Researcher: The target is a DUF2175 domain-containing protein from Acidiplasma, possibly just one domain of it, and the binder is a nanobody.

Target sequence: MEYNCYLCNKTIKTGEKFTFTKEGSVHLDCFISNKRKSLDEGRLEYLRTLSLILDYELTYLIQLLSLRTDDKESQELVRKRITAIEKESGETTNLIYNL

Starting nanobody: EVQLVESGGGLVQPGGSLRLSCAASGRISSSNPMAWYRQAPGKGRELVAGILGSGSTKYADSVKGRFTISRDNAKNTLYLQMNSLRPEDTAVYYCVALSLRQALLIDDPDLPYAYWGQGTLVTVSS

The two are predicted to dock like this:
């Protein structure tokens, strides 16, 4: 199945950084660039910090999905970590969205 | 933790109908993408139908127009309505739950870190 970025209208490809808002799926770069355009200069450092946190969270998530193991206990741990980091990245996304 | 329990399989004549159900529990919510896969004897697993948290759906060409995937978010239950069944539909049908990003990989036969049910057998035979 495909996700499309609601800002650039292009298909989101495997390995690309993207997140979800109430408007749908969106590339990380598109999301941050669009928010920067509407934000007061006094808030730009806060946006920069949140964008770096989100970038790290999404990078970790991509790496977890690329991690392969035949060990069932390790697979279960990775599944739990994917669930946890999807939640954290959603919370960071909401902070950025509501700026 | 996560449990996916399929039901509704059985023996049916060609042209018949069945409705499969999958009760999801644990960390599976209405936002998780879900799917039905099947595996016929001696064949690999294949996607039958998928549904996103948004309600957007995808169907394999072989079942399009005959099968309908749906979900009841209040019951955390996934359904597959199978109409106009054919002998070629004979398979074990699996309920699958995905992380949000795994929907991009739904066509990947590996499908790493998905949650799989135990399967329910559907036999279409005269």
């Amino acid at each position: 199945m495909e996700y499309n970025c609601y800002l650039c209208n292009k298909t989101i490809k495997t390995g690309e950084k993207f997140t979800f808002t109430k408007e749908g799926s969106v590339h990380l770069d598109c999301f941050i660039s669009n928010k920067r355009k509407s934000l007061d200069e006094g808030r730009l450092e806060y946006l920069r910090t949140l964008s770096l946190i989100l970038d790290y969270e999404l990078t970790y998530l991509i790496q977890l999905l690329s991690l392969r193991t035949d060990d069932k206990e390790s697979q279960e741990l990775v599944r739990k970590r994917i669930t946890a980091i999807e939640k954290e990245s959603g919370e960071t996304t909401n902070l950025i969205y509501n700026l | 933790e996560v449990q996916l329990v399929e039901s509704g399989g059985g023996l049916v004549q060609p042209g018949g109908s069945l409705r499969l159900s999958c009760a999801a529990s644990g960390r599976i919510s209405s936002s998780n993408p879900m799917a039905w896969y099947r595996q016929a004897p001696g064949k690999g697993r294949e996607l039958v139908a998928g549904i996103l948290g948004s309600g957007s759906t995808k169907y394999a060409d072989s079942v399009k127009g005959r099968f309908t995937i749906s979900r009841d978010n209040a019951k955390n239950t996934l359904y597959l309505q199978m109409n106009s069944l054919r002998p070629e539909d004979t398979a074990v049908y699996y309920c699958v739950a995905l992380s949000l990003r795994q929907a991009l990989l739904i066509d990947d036969p590996d499908l790493p870190y998905a949650y799989w049910g135990q399967g329910t057998l559907v036999t279409v035979s005269s």

Where do they meet?

Modeller: The target site combines a helical surface, including Leu61, Leu65, Arg79, Ile82 and Glu86, with strand residues Phe18 and Phe20 and loop residues Met1, Tyr3 and Arg68. The nanobody reaches it mainly through its third binding loop, CDR3. Numbering runs sequentially along each chain, with no antibody scheme. All structures and effects here are computed predictions, unverified by experiment.

Researcher: Take I51Y, K58I and S99K. In CDR2, Ile51 grazes target Met1 and Lys58 rests against it. In CDR3, Ser99 lightly touches target Leu65, Ile82 and Glu86.

Modeller: This variant is predicted to bind much more weakly than the start, and it has no reliable pose. Lysine may be too long for the space around Ser99, despite the opposite charge nearby, but any of the edits could be responsible.

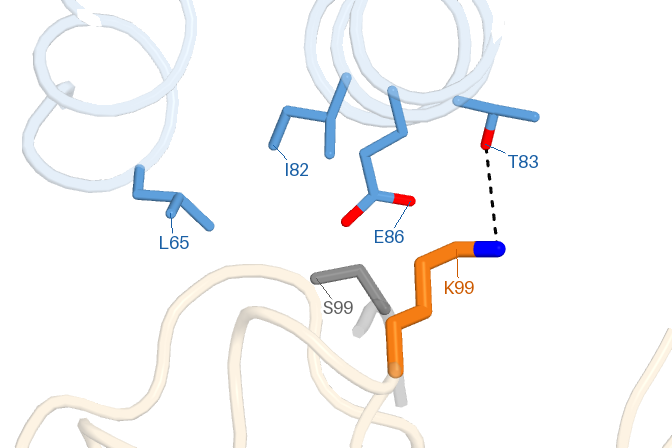
S99K beside target Leu65, Ile82 and Glu86, with the old side chain gray, the new one orange and target residues blue. Throughout, dashed lines are the polar contacts of just the one model drawn; the text follows the consensus of the predictions, so the two can differ.

Researcher: What about L104F and Y113E in CDR3? Leu104 contacts target Tyr3 and Phe18. Tyr113 hydrogen-bonds to the target's Leu67 backbone and lies against Gln75, Val78, Arg79 and Ile82.

Modeller: Predicted affinity decreases, and the new contacts are uncertain. Glutamate would put a charge where an aromatic ring covers a partly hydrophobic surface, a plausible cost, though L104F may contribute.

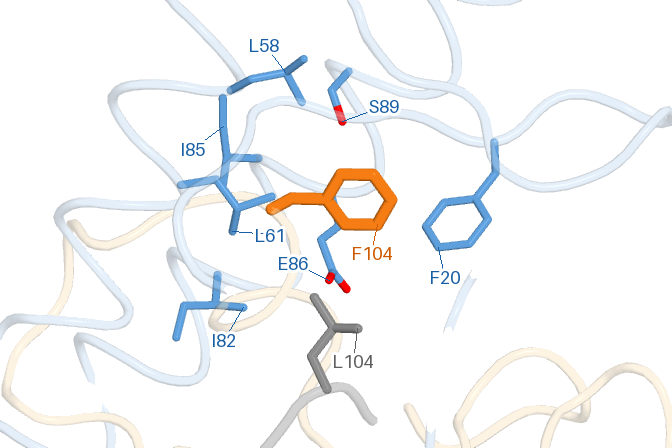
L104F, with the variant overlaid on the earlier pose, near target Phe20, Leu58, Leu61 and Glu86.

Researcher: And R27H, L52W and K58M? Arg27 in CDR1 forms a salt bridge with target Glu76. Leu52 in CDR2 touches target Met1 and Tyr3, and Lys58 also meets Met1.

Modeller: The prediction is weaker binding, with no dependable placement. Mostly neutral histidine is a poor salt-bridge partner, and tryptophan might crowd the target's N-terminus.

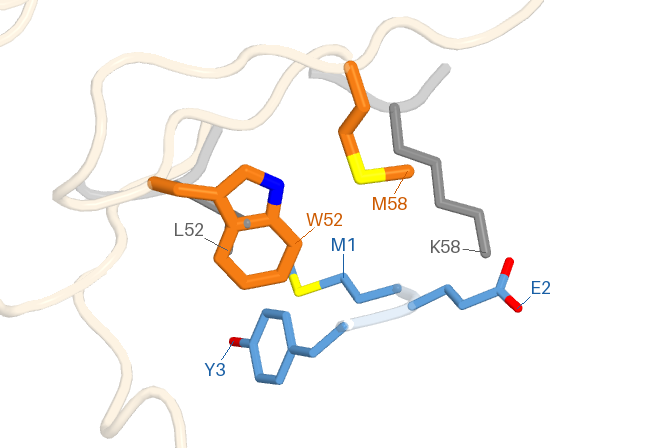
L52W and K58M beside target Met1, Glu2 and Tyr3.

Researcher: How does S99K fare with R101V? Ser99 sits by the helical surface. Arg101 in CDR3 reaches target Phe18, Phe20 and Leu61, hydrogen-bonding to the Phe18 backbone.

Modeller: Predicted affinity decreases sharply, and the pose is unresolved. Valine lacks arginine's reach and hydrogen-bonding groups. Both large losses so far include S99K, which casts suspicion on that edit too.

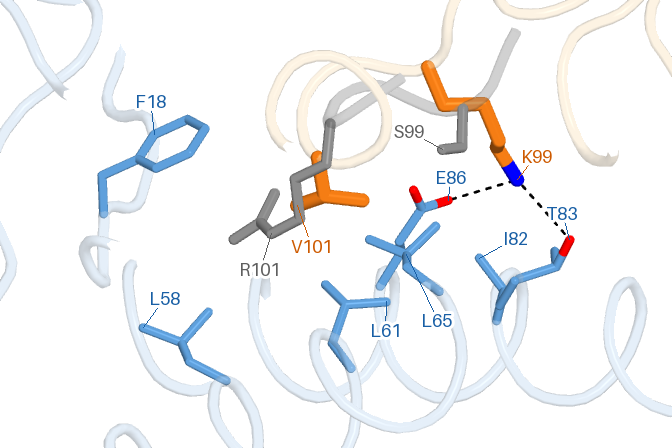
R101V and S99K among target Phe18, Leu61, Leu65, Ile82 and Glu86.

Researcher: Consider I51Q and L104W, where Ile51 skims target Met1 and Leu104 leans on target Tyr3 and Phe18.

Modeller: The pair is predicted to bind more weakly, without trustworthy contacts. Both variants with an aromatic at 104 lose ground, so leucine may fit better, although glutamine at 51 could also disturb the nanobody's own packing.

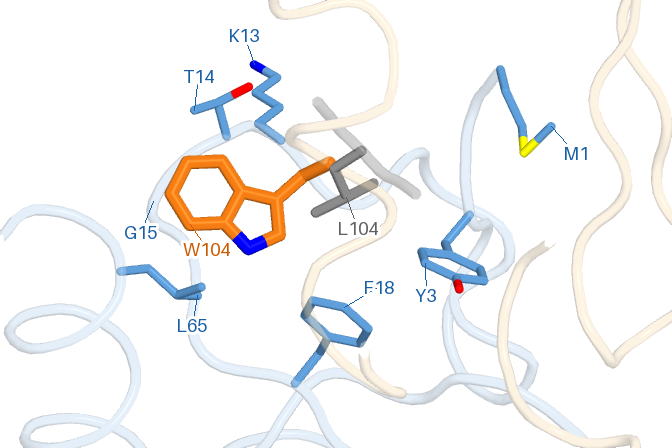
L104W near target Met1, Tyr3, Phe18 and Leu65.

Researcher: What do Q102V and D107K do? Both are in CDR3, where Gln102 touches target Leu65 and Asp107 has no consistent target partner.

Modeller: Predicted affinity decreases, and no clear pose emerges to explain it. Either valine's branching or the charge reversal might alter the loop's shape.

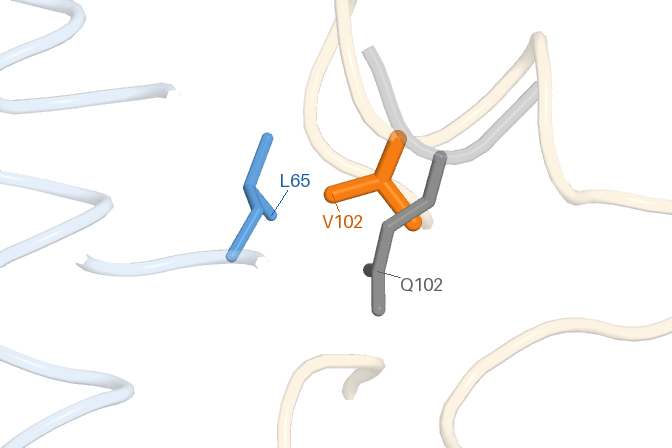
Q102V beside target Leu65.

Researcher: Next come R101N and A114L. Arg101 lies against the target's Phe18 and Phe20, and the backbone of Ala114 in CDR3 hydrogen-bonds to target Arg79.

Modeller: This variant is predicted to bind more weakly, so the start remains the running best. Its placement is uncertain, but asparagine, like valine, may be too short to fill the space at 101.

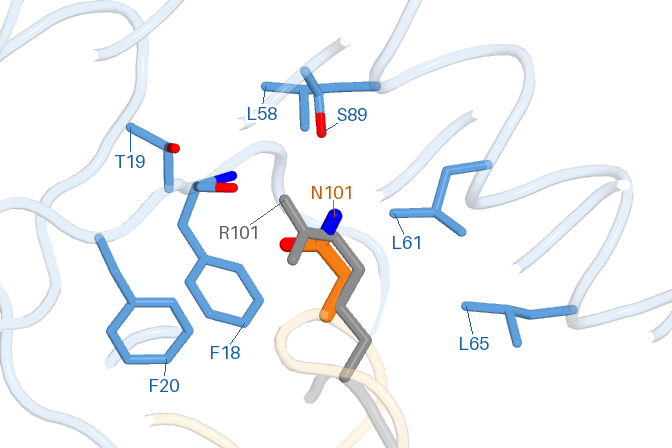
R101N near target Phe18, Phe20, Leu58 and Leu61.

Researcher: How about L52I, R101Y and A114G? The old residues contact target Met1 and Tyr3, the Phe18 patch, and Arg79, respectively.

Modeller: Predicted affinity increases, and all three edits enter the running best. Tyr101 keeps the hydrogen bond to the target's Phe18 backbone and the contacts with Phe18, Phe20 and Leu61, adding packing against Leu58 and Glu86. Ile52 keeps leucine's partners, while Gly114 only brushes Arg79. Binder Ser56 and Leu105 now meet target Met1 and Leu65, respectively, and binder Ala103 loses its backbone bond to Met1. A ring with a polar tip plausibly suits this hydrophobic patch, though tyrosine's contribution is not isolated.

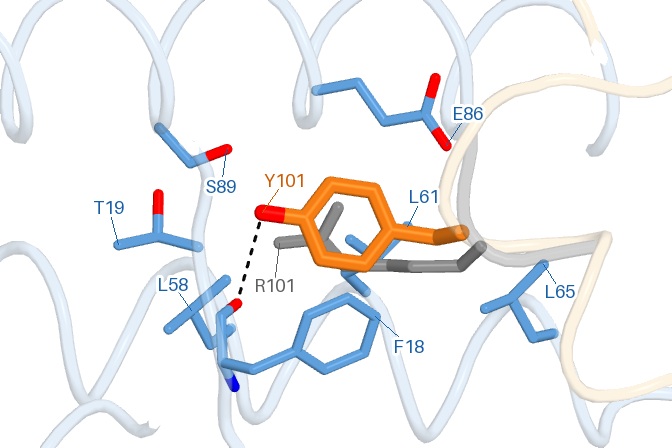
R101Y among target Phe18, Leu58, Leu61 and Glu86.

Researcher: From there, what about I52R and G114A? Ile52 contacts target Met1 and Tyr3, and Gly114 just reaches target Arg79.

Modeller: The variant is predicted to bind more weakly. Ala114 regains the backbone bond to Arg79, but Arg52 finds no lasting partner. Binder Ser56 and Lys58 lose Met1, and binder Leu100 loses its backbone bond to Tyr3. Despite a new hydrogen bond from Tyr101 to target Thr19, trading a compact hydrophobic residue at 52 for a charged one appears costly.

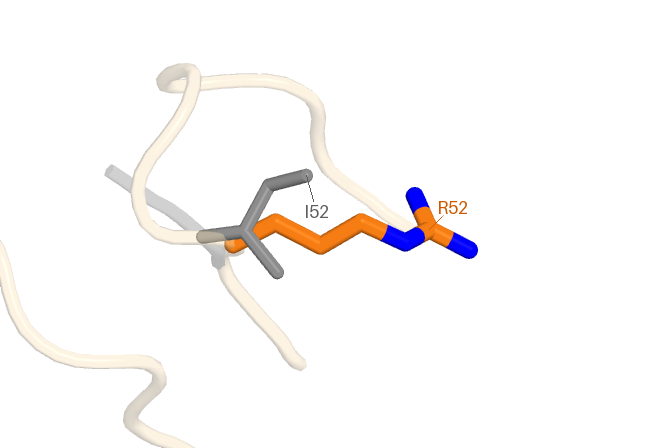
I52R, with the old binder overlaid on the new pose and no target residue close enough to draw.

Researcher: Take G50L, S56R and Y113I. In CDR2, Gly50 grazes target Met1 and Ser56 rests on it, while Tyr113 bonds to the target's Leu67 backbone.

Modeller: Predicted affinity decreases greatly, leaving no credible pose. Isoleucine cannot supply tyrosine's side-chain hydrogen bond, and the larger CDR2 residues could add crowding.

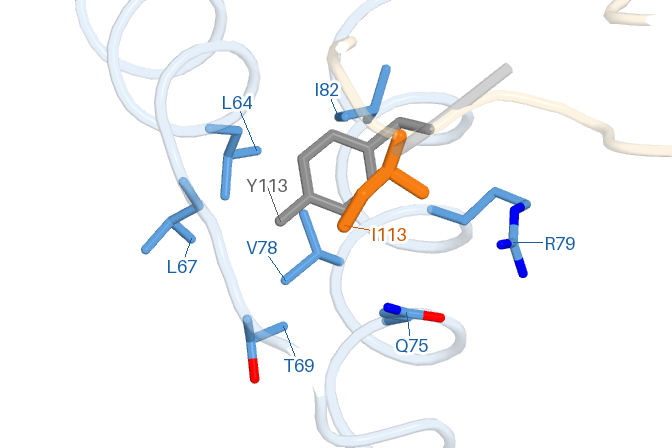
Y113I near target Leu67, Gln75, Val78, Arg79 and Ile82.

Researcher: And S56W with P112V? Ser56 touches target Met1. Pro112 in CDR3 lies against target Arg68, and its backbone bonds to target Arg79.

Modeller: This pair is predicted to bind more tightly, and both edits join the running best. Trp56 only skims Met1, and Val112 has no persistent target contact. Binder Asp110 gains a salt bridge with Arg68, and binder Leu111 settles against that arginine, while Ile52, Lys58 and Gln102 lose contacts. The edited residues' own contacts do not explain the gain, but removing proline may let CDR3 rearrange.

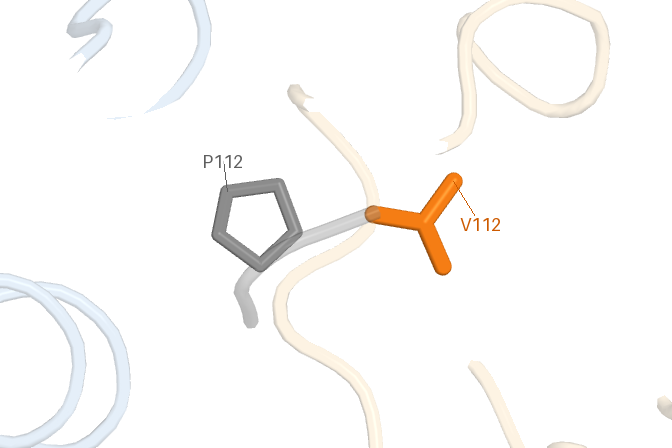
P112V, with the old binder overlaid on the new pose and no target residue near enough to show.

Researcher: What happens with Y113W and Y115D? Tyr113 bonds to the target's Leu67 backbone and covers the neighbouring helix, and Tyr115 in CDR3 leans on target Arg79.

Modeller: Much weaker binding is predicted, with no reliable geometry. Tryptophan may not reproduce tyrosine's fit, and aspartate gives up a ring against Arg79, even though its charge looks complementary.

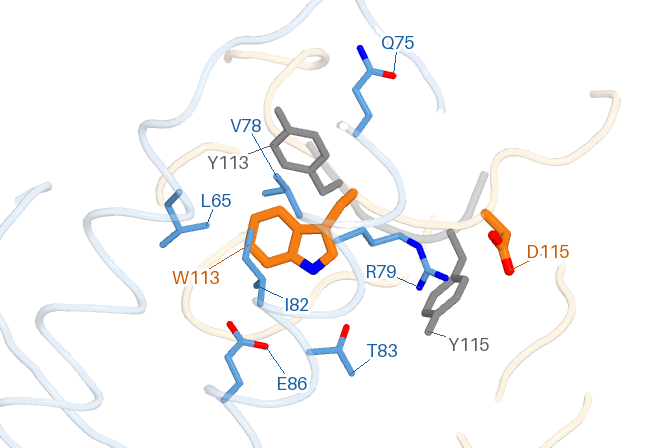
Y113W and Y115D beside target Gln75, Val78, Arg79 and Ile82.

Researcher: Consider S54D and L105A. Ser54 in CDR2 has no regular target contact, and Leu105 in CDR3 touches target Leu65.

Modeller: Predicted affinity increases, and both edits are carried into the running best. Neither new residue holds a target contact. Binder Trp56 now rests on target Met1 and binder Leu100 on target Tyr3, while Asp110 loses its salt bridge. A smaller residue at 105 might let its neighbours settle, but the contacts give no direct explanation.

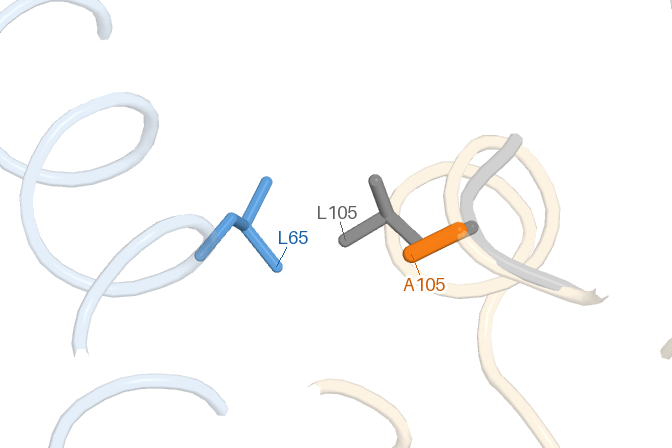
L105A beside target Leu65.

Researcher: What about W56S, S99P and L111G? In the running best, Trp56 contacts target Met1, Ser99 hydrogen-bonds to target Glu86, and Leu111 lies against target Ser66 and Arg68.

Modeller: The variant is predicted to bind far more weakly. Pro99 touches target Ile82 but lacks serine's hydrogen bond. Ser56 only grazes Met1, and Gly111 hardly reaches target Leu65 and Arg68. Losing a polar bond and two large side chains probably outweighs the contacts that binder Ile52 and Lys58 recover.

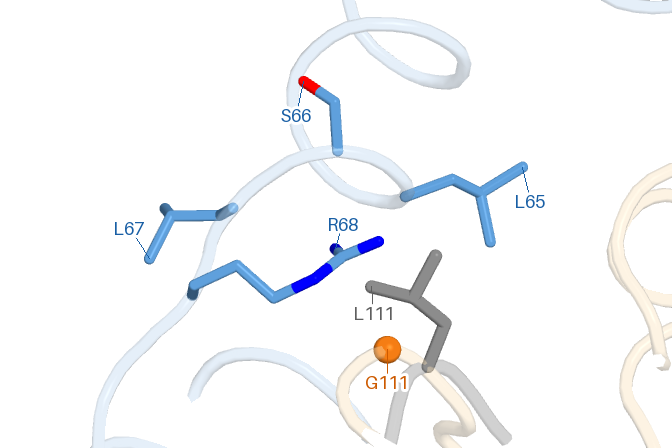
L111G near target Leu65, Ser66, Leu67 and Arg68.

Researcher: Suppose only W56S and S99P are made, at the residues touching target Met1 and Glu86.

Modeller: Predicted affinity decreases, though less severely. Ser56 contacts Met1, and Pro99 meets target Leu65 and Ile82. Binder Leu100 and Tyr101 lose their hydrogen bonds to target Tyr3 and Phe18, respectively. The only difference from the previous variant is that Leu111 stays, suggesting that its side chain helps.

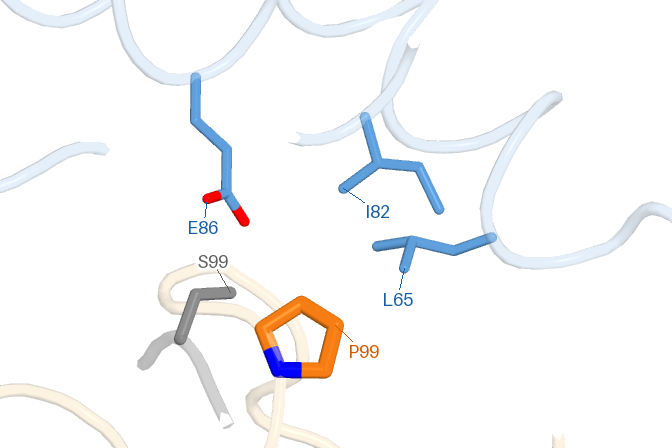
S99P beside target Leu65, Ile82 and Glu86.

Researcher: And W56S and S99P with D107G? Unlike Trp56 and Ser99, Asp107 has no stable target partner.

Modeller: Here predicted affinity decreases steeply against the running best. Gly107 has no partner either, Ser56 brushes target Met1, and Pro99 touches target Ile82. Binder Leu100 and Leu104 lose their packing against target Tyr3. Adding D107G deepens the loss, so aspartate may support the loop's shape in a way flexible glycine cannot.

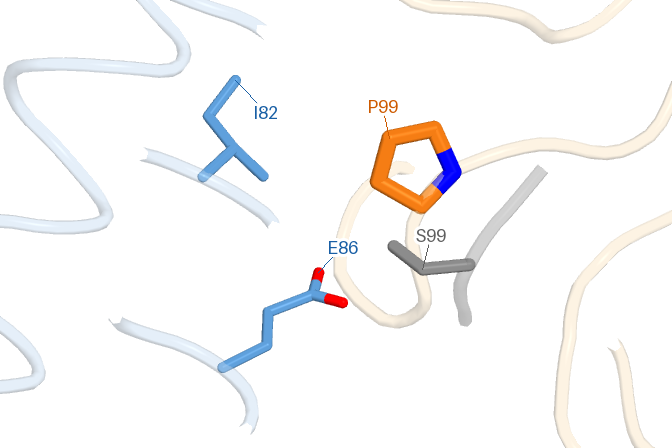
S99P with target Ile82 and Glu86.

Researcher: What if Trp56 stays, and S99P and D107G replace the serine bonded to target Glu86 and the non-contacting aspartate?

Modeller: That variant is predicted to bind much more weakly, and its pose is uncertain. Keeping tryptophan apparently cannot offset the two CDR3 edits.

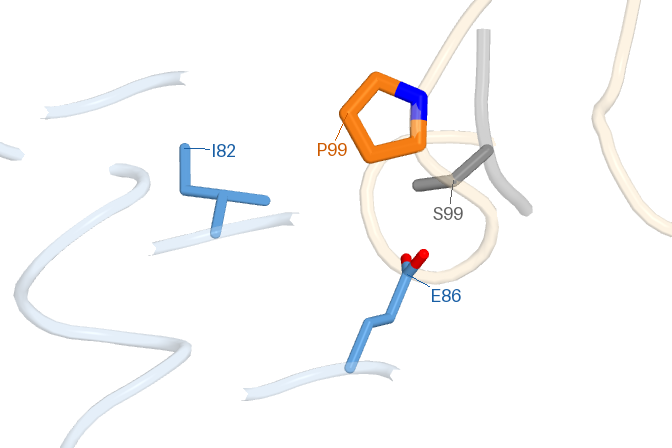
S99P near target Ile82 and Glu86.

Researcher: What about W56S and D107G, changing the tryptophan on target Met1 and the same aspartate, with Ser99 kept?

Modeller: Predicted affinity again decreases greatly. Ser56 scarcely meets Met1, and Gly107 stays out of regular contact. Binder Tyr101 loses its bond to the target's Phe18 backbone, and binder Asp108 loses a salt bridge with target Arg68. A large loss thus occurs without proline, consistent with an indirect role for Asp107.

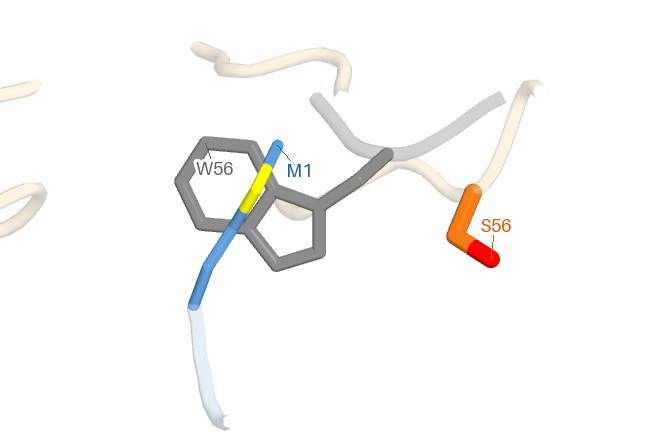
W56S beside target Met1.

Researcher: How do N32Q, S99P and L111G fare? Asn32 in CDR1 has no consistent target contact, Ser99 bonds to target Glu86, and Leu111 touches target Ser66 and Arg68.

Modeller: Far weaker binding is predicted. Gln32 gains no partner, Pro99 meets target Leu65 and Ile82, and Gly111 only skims Arg68. Binder Tyr101 loses packing against target Phe20 and Glu86. Both variants combining S99P and L111G suffer large losses, which points to that pair without clearing N32Q.

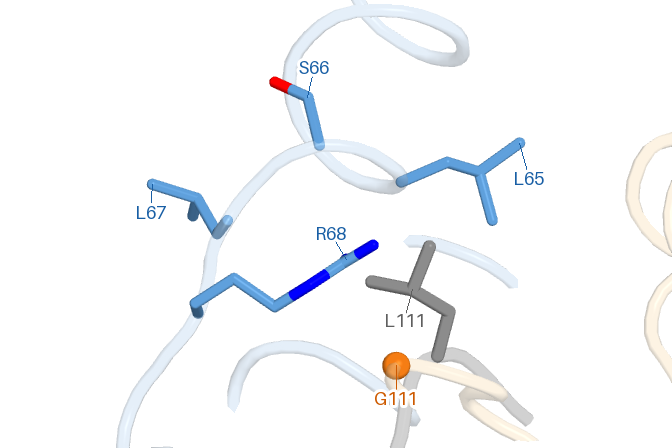
L111G beside target Leu65, Ser66, Leu67 and Arg68.

Researcher: Which design is best overall?

Modeller: The one carrying L52I, S54D, S56W, R101Y, L105A, P112V and A114G. It is predicted to bind much more tightly than the start, with moderate confidence in its modelled interface.

Final sequence: EVQLVESGGGLVQPGGSLRLSCAASGRISSSNPMAWYRQAPGKGRELVAGIIGDGWTKYADSVKGRFTISRDNAKNTLYLQMNSLRPEDTAVYYCVALSLYQALAIDDPDLVYGYWGQGTLVTVSS

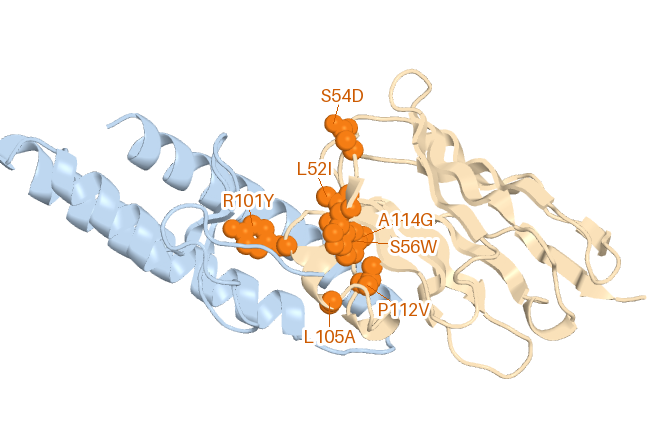
The final complex, with the target pale blue, the binder pale orange and side chains that differ from the start as orange spheres.

Researcher: What does this target want from a binder?

Modeller: The predictions favor a CDR3 with tyrosines at 101 and 113, each covering hydrophobic surface while hydrogen-bonding to the target backbone, at Phe18 and Leu67 respectively. Around them they favor leucines at 100 and 104 against the target's aromatic cluster of Tyr3, Phe18 and Phe20, and a small hydrogen-bonding serine at 99 facing Glu86. Binder Asp108 and Leu111 supply charge and packing for target Arg68, and binder Tyr115 engages Arg79. In CDR2, hydrophobic Ile52 and Trp56 cover target Met1.

The predictions disfavor variants with short side chains at 101, replacements for Tyr113, lysine or proline at 99, aromatics at 104, or arginine at 52, though these edits always come with others. The closest comparisons argue against glycine at 111 and at 107, where aspartate seems to matter without a direct grip on the target.